A phenylalanine on a helix of the DUF1273 domain-containing protein from Weissella diestrammenae offered an aromatic ring for a binder to lean on, in a site that also included polar loops. This protein was the target of a 64-residue minibinder.

Target sequence: MQRIWITGFKAFELGLFGNKDPKKQVLLYALKRLMVQQIEDGLEWVITGGQLGIEQIAIEAAMTLKPDYPELKVAMMLPFTDFGAQWNSQNQQQLNLWRDQVDFVGYVSQEKYSNAGQLQSYQNFMLNHTDCGLIFFDEQATQSTARYAFQGMKQYSKTMSYPVTQIDFDRLQEYADEYAESLNDW

Starting binder: MEIDYEPLSEEFAGKSKEEAYNILKKLKKEGKYEIMLFLLRFYVEEVKDFTEEEKEKFYSIIYE

This is the structural model for those sequences.
Amino acid sequence: MQRIWITGFKAFELGLFGNKDPKKQVLLYALKRLMVQQIEDGLEWVITGGQLGIEQIAIEAAMTLKPDYPELKVAMMLPFTDFGAQWNSQNQQQLNLWRDQVDFVGYVSQEKYSNAGQLQSYQNFMLNHTDCGLIFFDEQATQSTARYAFQGMKQYSKTMSYPVTQIDFDRLQEYADEYAESLNDW
Amino acid sequence: MEIDYEPLSEEFAGKSKEEAYNILKKLKKEGKYEIMLFLLRFYVEEVKDFTEEEKEKFYSIIYE
């Protein structure tokens, strides 16, 4: 698996309302662990979007790994040219900082946002240009936008060789326990 | 009925604070509480620069 699509919950869905939130450290730990496992299986590209939450934390995790895994590359694929333009100033600034640091930035639609079809085209593009999916999503979260990426990955995997790894709340709790133990392990 | 929150979020992000406030109040009155809460949190936390007074006004919709 050379190209992984990583996506999942938005920051507000995870309750990440500050830079100092300890939940972010658990997410970074989980993402780095999962990425190292995939690198051992031939991963070369982490491909994600620019959404606040799992997608940007995945970028941060991958960038943290690059000194130890210099062949690892990160692509930020955005759905349309004005993605994030309506965000508050701090969130726009953070998106632009990542945009300047990743190995590749692309726009699936070459237009500004105008309709839901651009989001459907984005999902189709991401599925067609990756080899597997990793998604932080729990099916009990019925009001999450991550559900649509999960449904798309599952439907795609029925007819294509496309492994999907889902990290639900139970699995995330296991990572939280592992992280806490790693702080005490020596 | 399954609602696609992704295009709904993109459309809502373009609303002015006044438009957004009125839409959220309407959603609550219509009993669409889960949609109202999602859009309220999304808008206040991701989209617009809010003063504390504006945040209090928006979140007060929950209790009206």

All structures and mutation effects described here were predicted by computer, not measured.

At the start, the binder's third helix lay against that ring, target Phe12, and paired backbones with target Asn88. Its first helix ran past target Tyr113, Ala116 and Leu119. Each variant was compared with its parent, the best design at the time.

The first mutation, Asp4Asn, changed a binder loop residue that rested on target Tyr148. Predicted affinity increased, and the variant became the parent. Asn4 kept the same contact, while binder Tyr5 and Glu34 lost hydrogen bonds to target Gln143. Removing a charge beside the ring may have helped, but the contacts did not explain the gain.

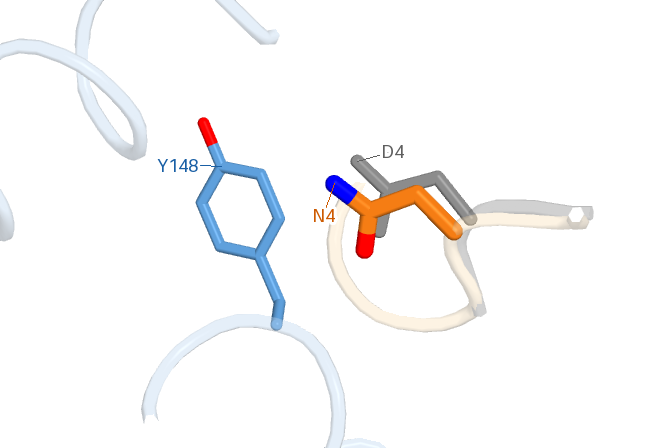
Asp4Asn beside target Tyr148, with the old side chain in gray, the new one in orange and target residues in blue. In every panel, a dashed line is a polar contact in that particular model; the description keeps to bonds found in a majority of the models.

Tyr5Phe+Glu6Asp+Pro7His altered the first helix, where Tyr5 touched target Gln143, Glu6 touched Thr145, and Pro7 touched Ala116 and Leu119. The variant was predicted to bind worse. Asp6 formed a salt bridge with target Lys10 as binder Glu46 lost its own, and His7 hydrogen-bonded to target Tyr113 but left Leu119. The new polar bonds may not have repaid the lost packing, though no single mutation could be blamed.

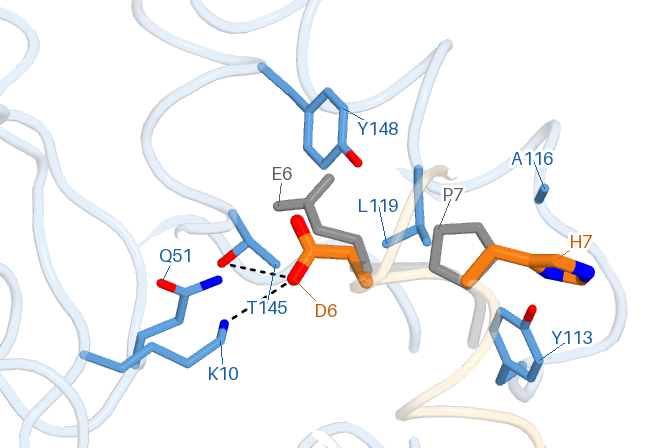
Glu6Asp and Pro7His near target Lys10, Tyr113, Ala116, Leu119 and Thr145.

Glu10Thr shortened a first-helix side chain lying against target Phe80 and Tyr113. Predicted affinity decreased. Thr10 still reached Tyr113 but not Phe80, and the salt bridge from binder Glu46 disappeared; either loss could have contributed.

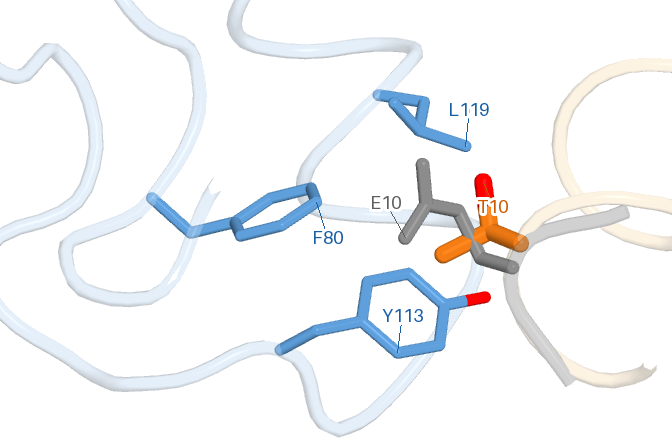
Glu10Thr with target Phe80, Tyr113 and Leu119.

Leu37Val+Phe38Met+Arg41His changed the third helix. Leu37 had no lasting target contact, Phe38 sat against target Phe12, Gln143 and Thr145, and Arg41 touched Phe12 and hydrogen-bonded to its backbone. The combination was predicted to be very harmful. The binder could no longer be placed reliably, so disrupted packing around Phe12 was only a plausible explanation.

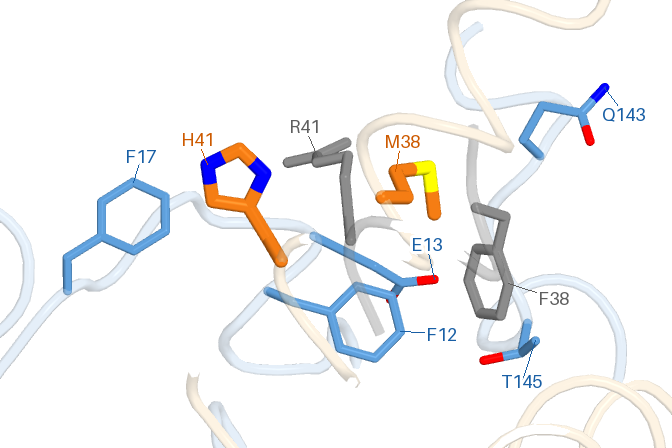
Phe38Met and Arg41His with target Phe12, Gln143 and Thr145.

Gly14Tyr added a large ring where the first helix only grazed target Gln86. Predicted affinity fell sharply. Tyr14 lay against Gln86 and hydrogen-bonded to target Asp82, while binder Glu46 lost its salt bridge. These contacts did not account for so large a drop.

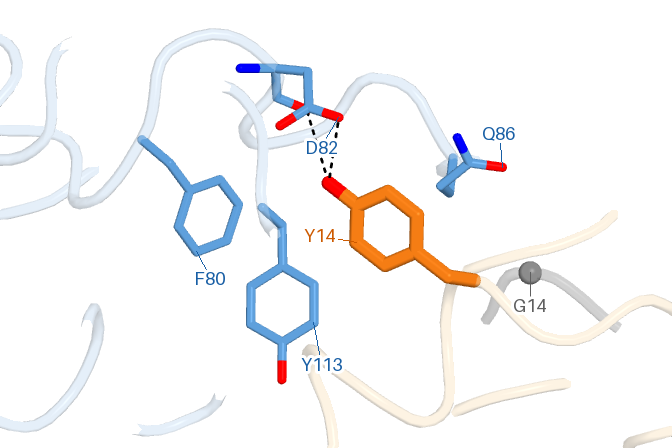
Gly14Tyr among target Phe80, Asp82, Gln86 and Tyr113.

Glu46Met replaced the third-helix residue that formed the salt bridge to target Lys10, touched Phe12 and Leu52, and bonded through its backbone to Asn88 and Asn91. The mutation was predicted to destabilize the complex. Methionine kept the backbone bonds and extended the packing to target Trp87, but that apparently did not make up for removing the charge near Lys10, which paired with binder Glu6 instead.

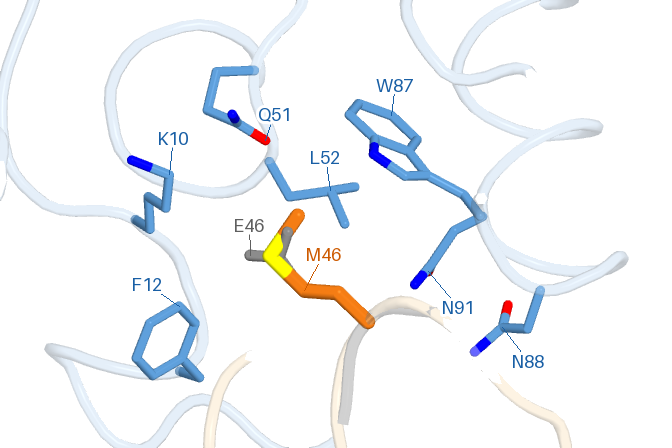
Glu46Met with target Lys10, Phe12, Leu52, Trp87 and Asn88.

Phe42His exchanged a third-helix ring that leaned on target Phe12 for a smaller, more polar one. The variant was predicted to bind far worse, and no dependable arrangement of the complex emerged. Since this was the only mutation, the position probably favored a hydrophobic partner for Phe12.

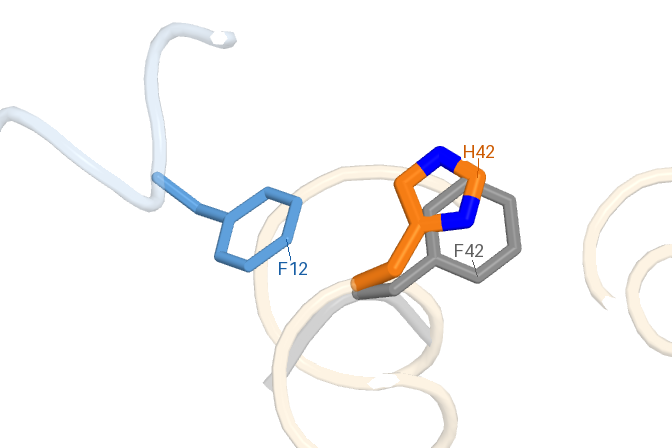
Phe42His beside target Phe12.

Glu2Asp+Phe38Asp+Val47Met spanned the interface. In the binder's opening loop, Glu2 made a salt bridge to target Arg147 and a hydrogen bond to Gln151. Phe38 touched target Phe12, Gln143 and Thr145, and Val47 paired backbones with target Asn88. A large decrease in predicted affinity followed. Asp2 held no consistent contact, Asp38 hardly reached Phe12, and Met47 traded the backbone bond for packing against target Gln86 and Trp87. A charge in place of an aromatic contact was a likely cost, though it was not tested alone.

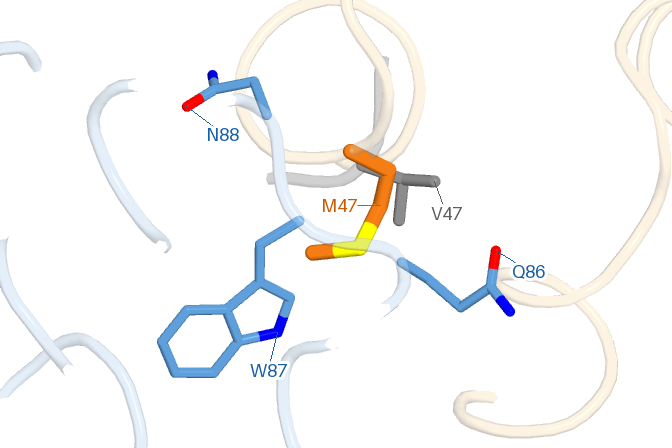
Val47Met with target Gln86, Trp87 and Asn88.

Pro7Tyr enlarged the binder residue resting on target Ala116 and Leu119. It was predicted to be harmful. Tyr7 touched the same residues, and binder Glu46 lost its salt bridge. The ring found no new partner and may have been too bulky for this patch.

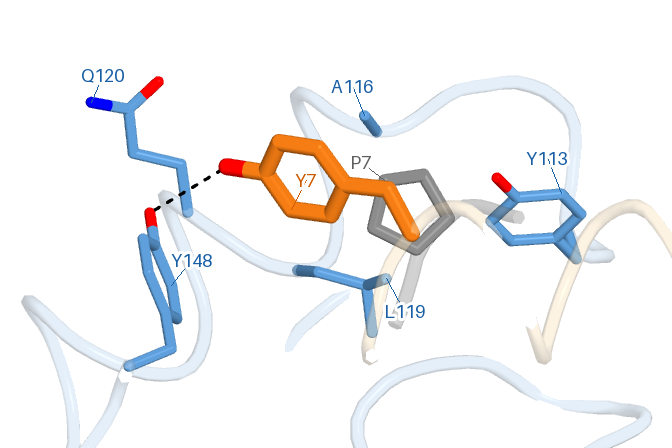
Pro7Tyr near target Tyr113, Ala116 and Leu119.

Glu2Lys+Phe42Gln+Val47Leu reversed the charge facing target Arg147, removed a ring from target Phe12, and altered a residue whose backbone bonded to target Asn88. Together they were predicted to destabilize the complex greatly. Lys2 lost the salt bridge and Leu47 the backbone bond, although Gln42 still touched Phe12. Charge repulsion and a more polar contact with Phe12 were both possible causes.

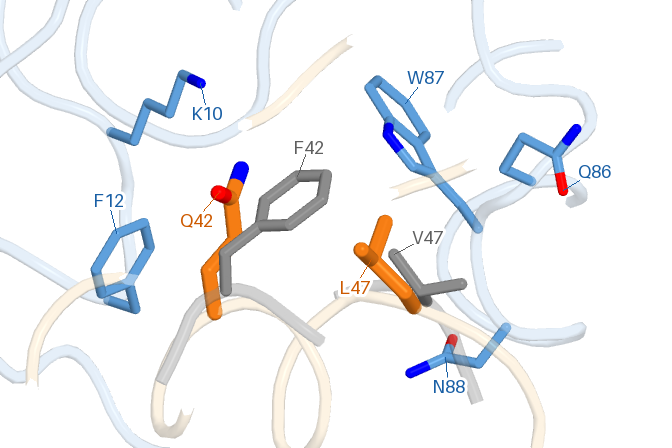
Val47Leu and Phe42Gln with target Phe12, Gln86, Trp87 and Asn88.

Glu34Leu put a hydrophobic side chain where the third helix met target Gln143. Predicted binding worsened. Leu34 kept the contact, but binder Glu46 lost its salt bridge. The glutamine's amide may have preferred a neighbor able to hydrogen-bond, as Glu34 had in the starting design.

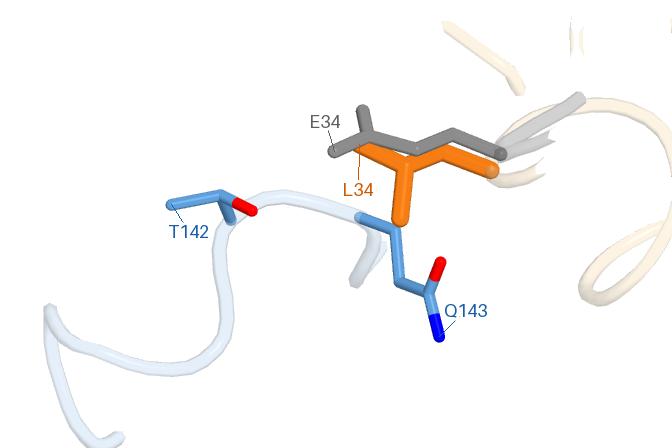
Glu34Leu beside target Thr142 and Gln143.

Glu10Thr+Gly14Tyr+Lys48Gly combined two earlier mutations with a loop change. In the parent, Glu10 lay on target Phe80 and Tyr113, while Gly14 and Lys48 only brushed target Gln86 and Asn88, respectively. The variant was predicted to bind better, and all three mutations were carried forward. This time Thr10 kept both aromatic contacts. Tyr14 hydrogen-bonded to target Asp82 and touched Tyr113 as well as Gln86, and binder Glu11 also bonded to Tyr113.

Two mutations predicted to be harmful alone thus belonged to a helpful set. A helical turn apart, the smaller Thr10 may have made room for Tyr14, or Gly48 may have relaxed the loop; no variant separated these possibilities. Binder Glu46 lost its salt bridge here too, so that loss was an unreliable guide to outcome.

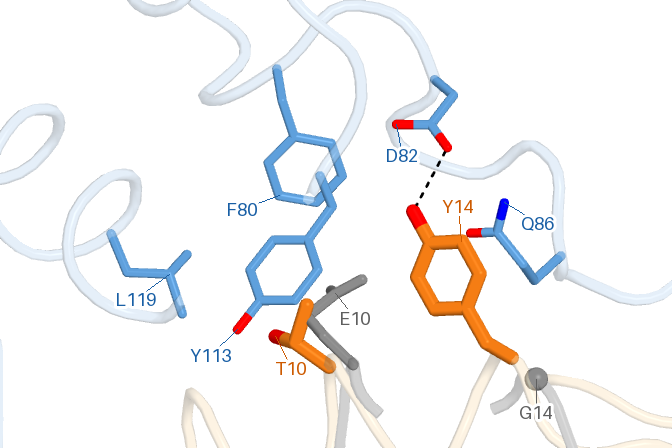
Glu10Thr and Gly14Tyr with target Phe80, Asp82, Gln86 and Tyr113.

Tyr5Glu swapped the binder ring lying on target Gln143 for an acid. Predicted affinity dropped steeply. Glu5 found no stable partner, and binder Glu2 lost its bonds to target Arg147 and Gln151, suggesting that the ring had helped seat this end of the binder.

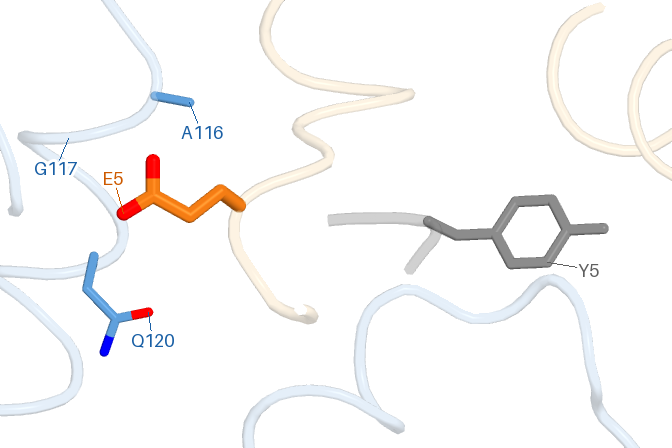
Tyr5Glu, with the old binder laid onto the new pose, near target Ala116, Gly117 and Gln120.

Pro7Ile returned to the position facing target Ala116 and Leu119. It was predicted to stabilize the complex and joined the parent. Ile7 touched only Ala116, but its neighbors gained contacts: binder Tyr5 reached target Thr145, and binder Glu6 and Ser9 hydrogen-bonded to target Gln51 and Lys10, respectively. Isoleucine may have let the helix settle differently. Simply removing proline seemed insufficient, given the result for tyrosine in an earlier parent.

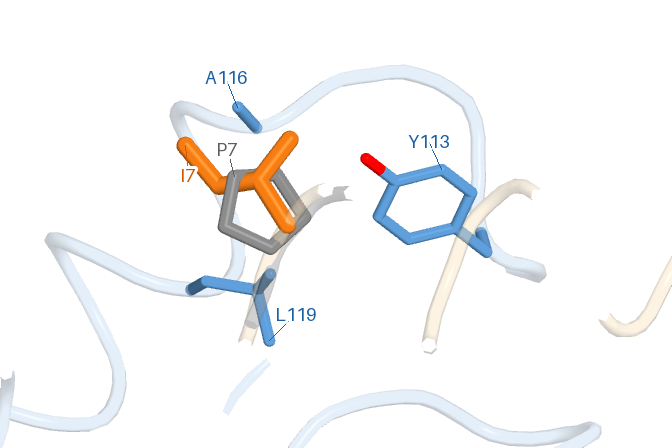
Pro7Ile with target Tyr113, Ala116 and Leu119.

Phe38Val shrank the side chain touching target Phe12, Gln143 and Thr145. The mutation was predicted to be harmless but brought no clear gain, so the parent kept phenylalanine. Val38 lost Thr145 and retained the other contacts, suggesting that a smaller hydrophobic residue sufficed.

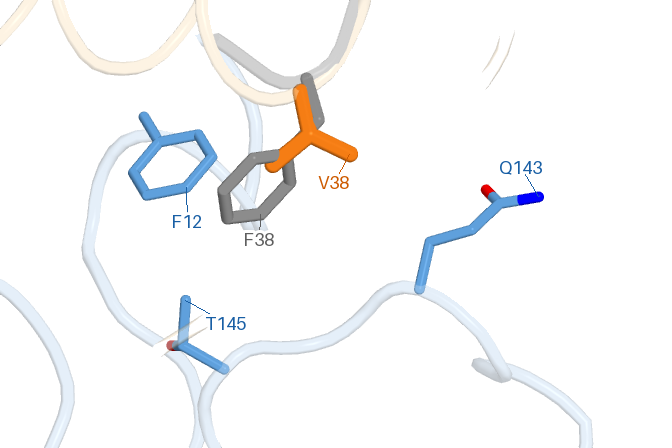
Phe38Val with target Phe12, Gln143 and Thr145.

Thr10Asp placed a charge where the binder's threonine nestled among target Phe80, Tyr113 and Leu119. The variant was predicted to bind much worse. Asp10 only skimmed target Lys10 and Leu119, and the recently gained contacts of binder Tyr5, Glu6 and Ser9 vanished. Aspartate probably held its charge too close to this hydrophobic patch, whereas the original glutamate had a longer nonpolar stem to pack with.

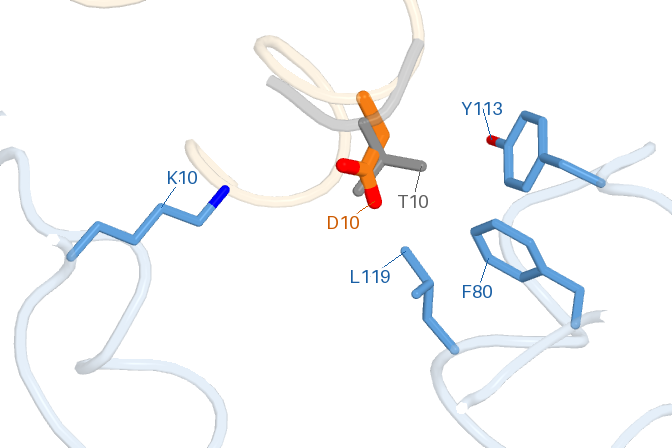
Thr10Asp among target Lys10, Phe80, Tyr113 and Leu119.

The best design overall carried Asp4Asn+Pro7Ile+Glu10Thr+Gly14Tyr+Lys48Gly. It was predicted to bind far better than the starting binder, with a confidently modelled interface.

Final binder: MEINYEILSTEFAYKSKEEAYNILKKLKKEGKYEIMLFLLRFYVEEVGDFTEEEKEKFYSIIYE

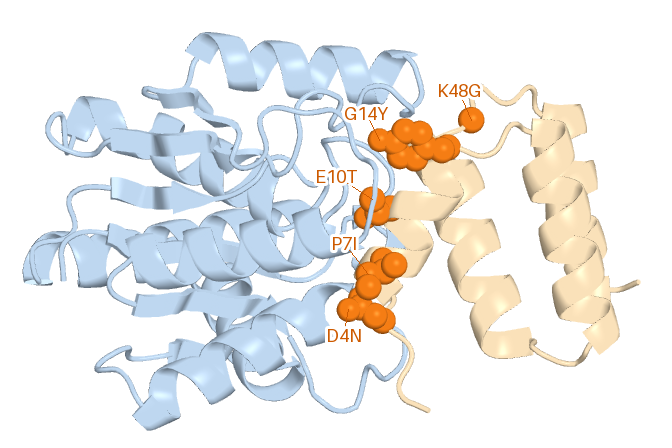
The final complex, with the target in pale blue, the binder in pale orange and side chains that differ from the start as orange spheres.

Taken together, the predictions favored hydrophobic cover for target Phe12, with phenylalanine at binder position 42 and phenylalanine or valine at 38. Around these, the best design kept Arg41 against Phe12, Glu34 beside target Gln143, and the backbones of Glu46 and Val47 paired with target Asn88. Toward the binder's N-terminus, they favored neutral Asn4 on target Tyr148, aromatic Tyr5 on Gln143 and aliphatic Ile7 on Ala116. Small, uncharged Thr10 and aromatic Tyr14 were favored around target Tyr113 when introduced together with Gly48, but not singly. The predictions argued against histidine at binder position 42, glutamate at 5, aspartate at 10, tyrosine at 7, and hydrophobic replacements for the glutamates at 34 and 46.